Q: A glutamine on a helix of the target lies amid this nanobody's starting contacts. The target is the nuclear transport factor 2-like protein from Comatulida.

Its sequence is: MTAANPDPSQLLAQQFTGYFYEKFQSNREQLAPLFEETSTMTFEGACFKGREQIMAKLMSLPMNMQRILSTADCQALDNTFFIVFIVGQVKSDDDHPHGFAETFLLKNVNGQISIMNSFFRLILHNV

The starting nanobody is: QVQLVESGGGLVQPGRSLRLSCAASGYTISNALVAWYRQAPGKQRELVASILAGEYTTYADSVKGRFTISRDNGKNTVYLQMNSLKPEDTAVYYCNVPLNDYWGQGTQVTVSS

How do they meet?

A: The structures and binding effects here all come from computation, not measurement. With each chain numbered sequentially, not by an antibody scheme, that glutamine is the target's Gln15. The binder's CDR2 lies along its helix, CDR1 reaches the target loop around Gly111, and CDR3 covers target residues including Pro8, Leu12 and Phe82.

Q: Does Thr58Ile render the binder less effective at binding the target?

A: No, it is predicted to be more effective, and becomes the running best. In CDR2, threonine only grazes the target's Gln15, while isoleucine rests against both Gln14 and Gln15. Covering their side-chain carbons probably outweighs a lost backbone hydrogen bond between binder Ala32 and target Gly111.

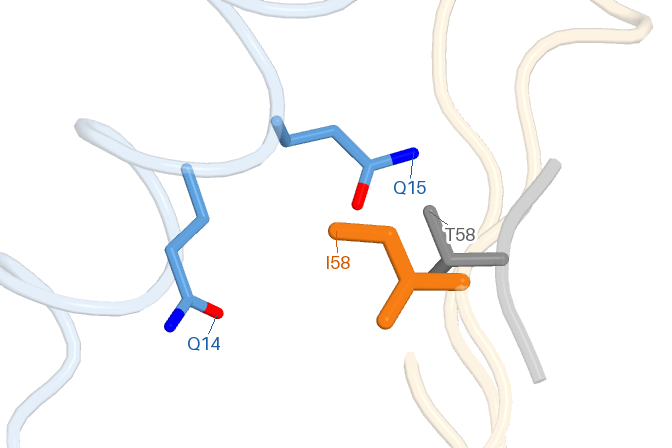
Thr58Ile is shown with the old side chain in gray, the new in orange, and target Gln14 and Gln15 in blue. Only one of the repeated predictions is pictured each time, with dashes for its possible hydrogen bonds; the text follows the consensus of the predictions, so the two can differ.

Q: How does binding shift, if at all, with Asn100Arg?

A: Predicted binding shifts sharply downward. The CDR3 asparagine brushes the target's Asn108, whereas arginine hydrogen-bonds to target Asn110, whose backbone also gains a bond from binder Tyr27. These added bonds don't explain the drop, and Asn100 stays.

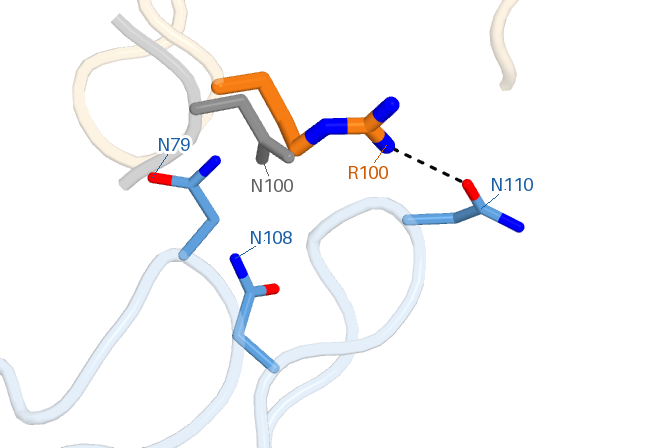
Asn100Arg appears with target Asn79, Asn108 and Asn110.

Q: So if I introduce Ala53Trp, does binding go down?

A: No, it holds steady in the prediction. Alanine in CDR2 touches the target's Tyr19, and tryptophan extends to Phe16, Leu34 and Ile113 as well. The wider hydrophobic contact brings no clear benefit in this variant, so the running best is unchanged.

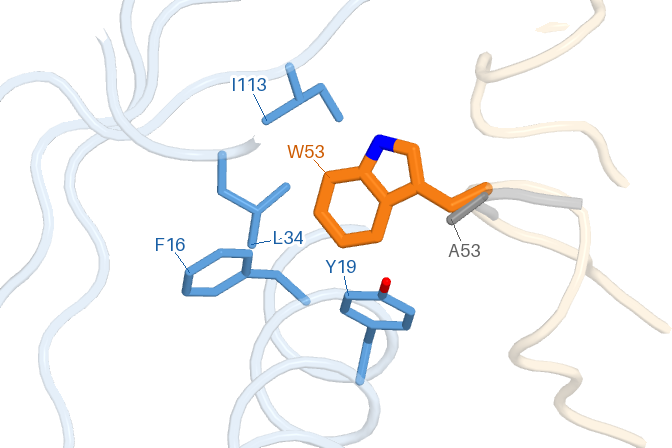
Ala53Trp is drawn with target Phe16, Tyr19, Leu34 and Ile113.

Q: Rate Glu55Leu: helps, hurts, or neutral?

A: It hurts predicted binding badly and is dropped. The CDR2 glutamate only just reaches the target's Lys23, while leucine lies against Tyr19 instead. Losing a charge at the rim may matter, but so faint a contact hardly accounts for so large a loss.

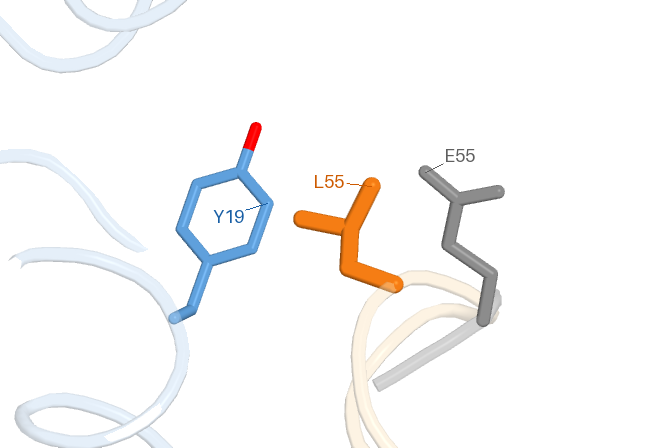
Glu55Leu is shown beside target Tyr19, with the old binder laid onto the new pose.

Q: Does Leu52Asn make the binder less effective?

A: No, it is computed to bind better, and becomes the running best. Leucine in CDR2 leans on the target's Gln15, whereas asparagine hydrogen-bonds to it. The binder repositions, giving up CDR1 contacts with target Gly111 and Leu12. An amide can both donate and accept hydrogen bonds, which plausibly makes it the better partner for glutamine.

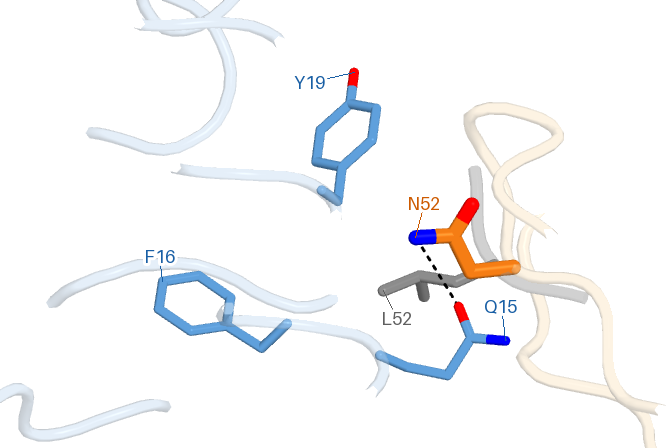
Leu52Asn appears with target Gln15, Phe16 and Tyr19.

Q: Can you tell me how binding shifts with Thr57Ile?

A: No real shift is predicted, so Thr57 stays. Either side chain at this CDR2 position merely skims the target's Gln15, so extra hydrophobic surface seems to have little to cover.

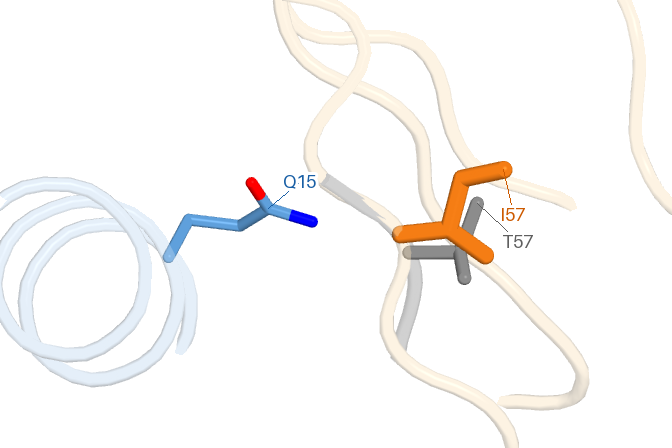
Thr57Ile is drawn beside target Gln15.

Q: If I introduce Tyr56Phe, does binding go down?

A: No, modelled binding holds steady, and Tyr56 stays. Although the pose moves, both CDR2 rings lie against the target's Gln15, Gly18, Tyr19 and Glu22, and the backbone hydrogen bond to Gln15 persists. That suggests the hydroxyl contributes little.

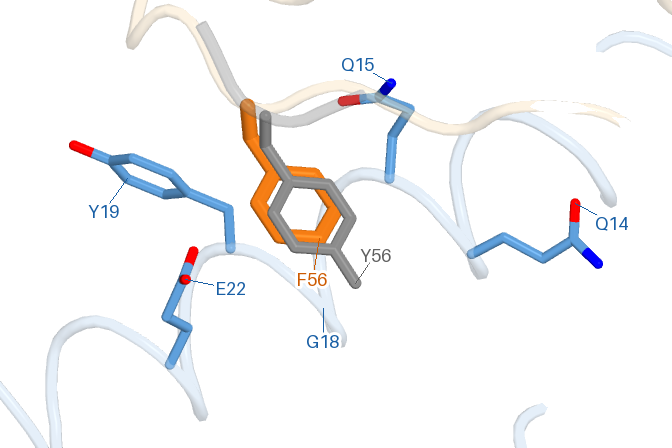
Tyr56Phe is shown with target Gln14, Gln15, Gly18, Tyr19 and Glu22.

Q: Rate Ile58Phe: helps, hurts, or neutral?

A: It hurts, by prediction, so Ile58 stays. Isoleucine fits against the target's Gln14 and Gln15, but with phenylalanine the binder moves and the ring finds no lasting contact. Being hydrophobic is apparently not enough here, and the ring may be too bulky.

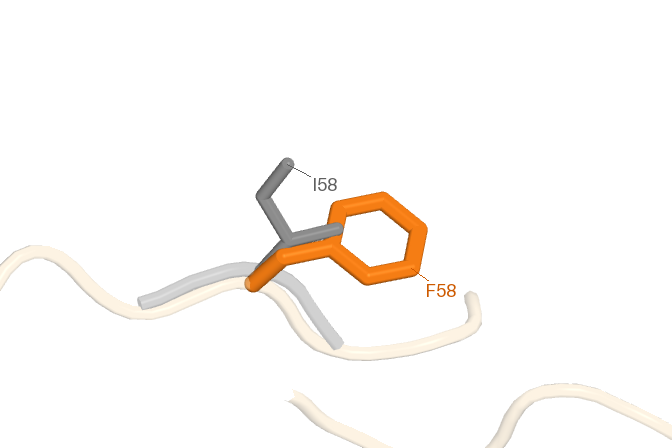
Ile58Phe is shown with the old binder laid onto the new pose and no target residue near enough to draw.

Q: Does Asn52Ile render the binder less effective?

A: Yes, it is predicted to be less effective, and Asn52 stays. Isoleucine trades the hydrogen bond to the target's Gln15 for packing against Gln15 and Tyr19. The pose changes, and CDR1 gains contacts with target Gly111 and Gln112 without making up the difference. Both leucine and isoleucine trail asparagine, which points to a need for a polar partner here.

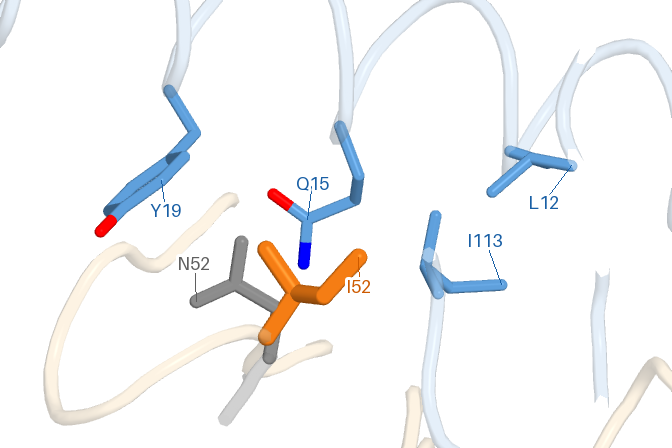
Asn52Ile appears with target Leu12, Gln15, Tyr19 and Ile113.

Q: How does binding shift, if at all, with Ser50Tyr?

A: It is predicted to shift far downward, so Ser50 stays. This small CDR2 residue touches the target's Leu11 and hydrogen-bonds to Gln15 through both side chain and backbone. Tyrosine may simply not fit, but the variant can't be placed reliably on the target, so its contacts are unknown.

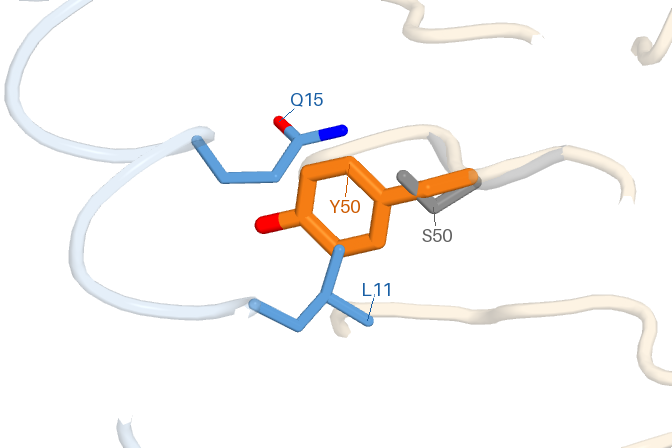
Ser50Tyr is shown with target Leu11 and Gln15, the variant laid onto the earlier design's pose.

Q: So if I introduce Ala53Trp on the present running best, does binding go down?

A: No, predicted binding goes up, and this becomes the running best. Alanine here has no stable contact, while tryptophan settles against the target's Leu12, Phe16, Tyr19 and Ile113. As the pose adjusts, binder Asn52 gains a hydrogen bond to the target backbone at Gln15, and binder Tyr27 regains one at Gly111. The earlier, neutral tryptophan variant differs only in having Leu52, so Asn52 probably lets the ring use this hydrophobic patch to better effect.

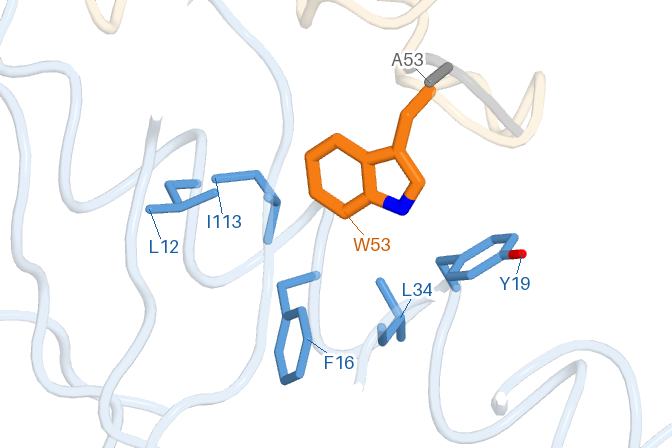
Ala53Trp is drawn with target Leu12, Phe16, Tyr19, Leu34 and Ile113.

Q: Rate Glu55Asp: helps, hurts, or neutral?

A: Neutral in the prediction, and not kept. Neither acid holds a contact with the target, though binder Trp103 loses its touch on target Asn5. Given the leucine result, keeping charge or polarity here may matter more than length.

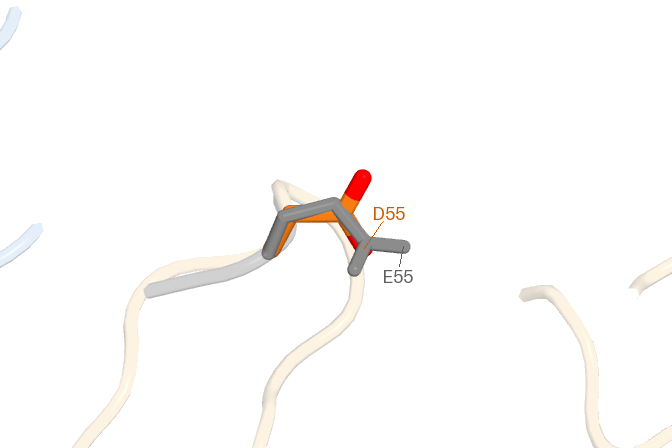
Glu55Asp is shown with no target residue close enough to draw.

Q: Does Ile58Ser make the binder less effective?

A: Yes, its computed binding is weaker, so Ile58 remains. Serine hydrogen-bonds to the target's Gln15 but gives up the packing against Gln14 and Gln15, and binder Ser50 loses its backbone bond to Gln15. With threonine and phenylalanine also behind isoleucine, a medium-sized aliphatic side chain seems to suit this spot.

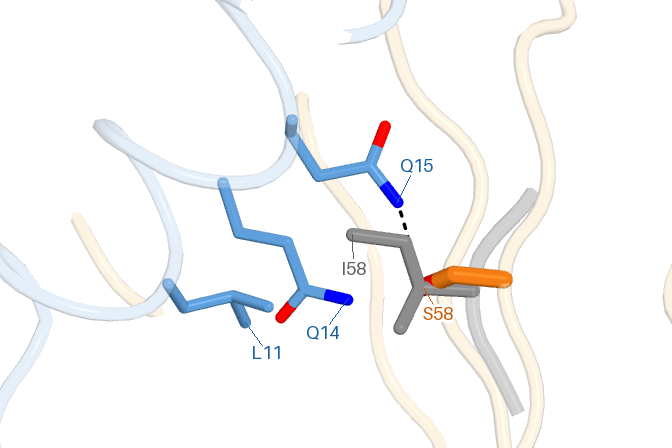
Ile58Ser appears with target Leu11, Gln14 and Gln15.

Q: Which way does binding shift, if at all, with Ser30Asn?

A: It isn't predicted to shift, and Ser30 stays. Neither residue at this CDR1 position engages the target consistently, so one small polar group likely serves as well as another.

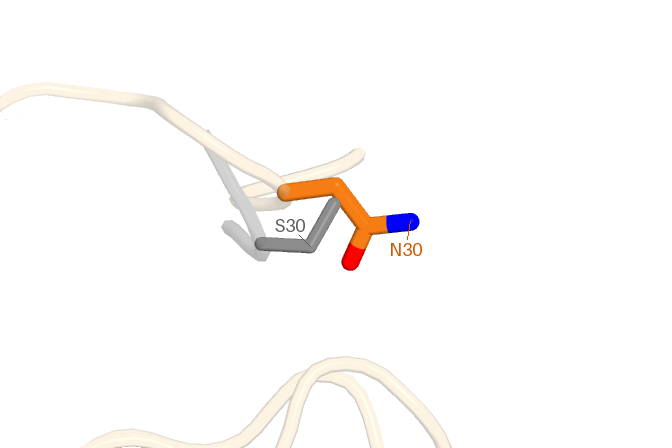
Ser30Asn is shown with no target residue in drawing range.

Q: If I introduce Ile29Leu, does binding go down?

A: No, it is expected to hold steady, and the edit isn't carried forward. Neither CDR1 side chain makes lasting contact with the target. Binder Trp103 again slips off target Asn5 at no evident cost.

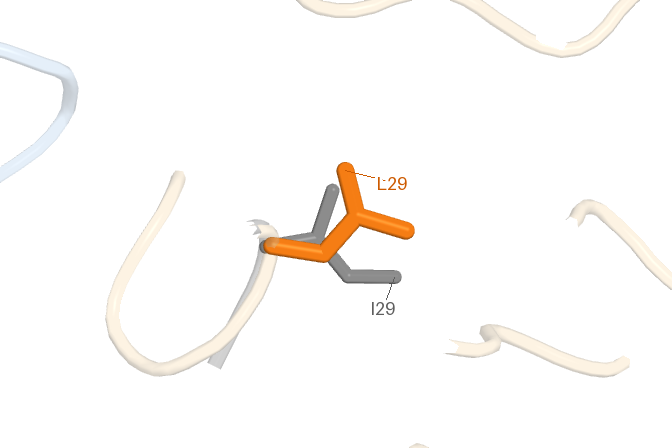
Ile29Leu appears without target residues, none being near enough to draw.

Q: Rate Leu33Met: helps, hurts, or neutral?

A: Neutral, as modelled, so Leu33 stays. In CDR1, methionine keeps leucine's contacts with the target's Leu11 and Gln15 and adds Leu12, while binder Asn100 gains a hydrogen bond to target Asn110. However, binder Tyr27 loses its bond to target Gly111, and binder Pro98 leaves target Pro8 and Leu11. The gains and losses may cancel.

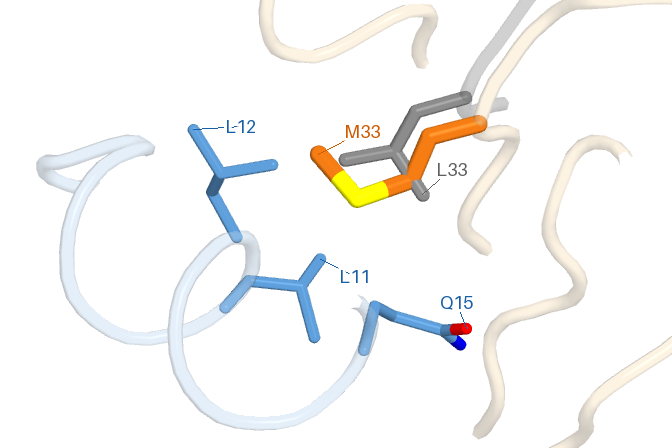
Leu33Met is drawn with target Leu11, Leu12 and Gln15.

Q: Does Asp101Gln render the binder less effective?

A: No, it is predicted to be about equally effective, and Asp101 stays. The CDR3 aspartate hydrogen-bonds to the target's Asn5, whereas glutamine only brushes Asn79. That bond to a loop near the target's N-terminus appears dispensable.

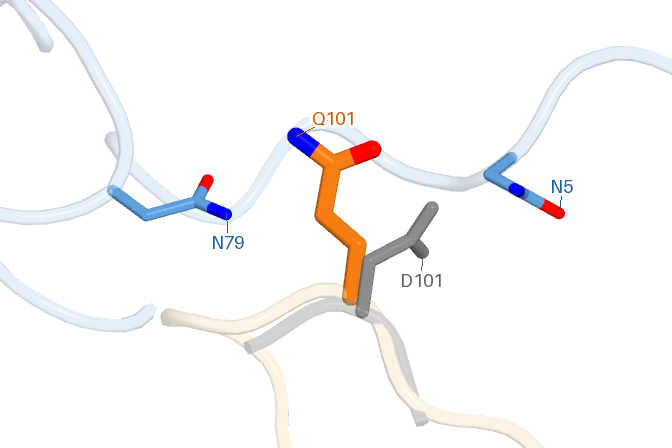
Asp101Gln is shown with target Asn5 and Asn79.

Q: Which design comes out best overall?

A: The one carrying Leu52Asn, Ala53Trp and Thr58Ile, all in CDR2. It is predicted to bind far better than the starting nanobody, and its interface is modelled with confidence.

Its sequence is: QVQLVESGGGLVQPGRSLRLSCAASGYTISNALVAWYRQAPGKQRELVASINWGEYTIYADSVKGRFTISRDNGKNTVYLQMNSLKPEDTAVYYCNVPLNDYWGQGTQVTVSS

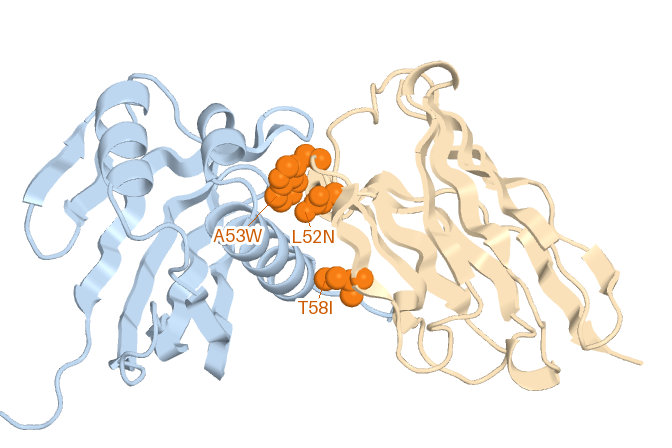
The whole final complex shows the target in pale blue and the binder in pale orange, with the side chains from Leu52Asn, Ala53Trp and Thr58Ile as orange spheres.

Q: What does this target want from a binder?

A: The predictions favor hydrogen bonds around the target's Gln15, with well-fitted packing on either side. On the binder, that means a small serine at 50, an asparagine at 52, and an aromatic ring at 56, where tyrosine and phenylalanine both serve. Isoleucine at 58 covers target Gln14 and Gln15. Tryptophan at 53 covers target Leu12, Phe16, Tyr19 and Ile113, with a benefit seen only alongside the binder's Asn52.

The binder's Tyr27, Pro98 and Leu99 extend the modelled interface, though no variant tests them, while the edits at 29, 30, 33, 57 and 101 make little difference. The predictions weigh against leucine or isoleucine at 52 and against a bulky ring or small polar group at 58, and most heavily against tyrosine at 50, leucine in place of the acid at 55, and arginine at 100.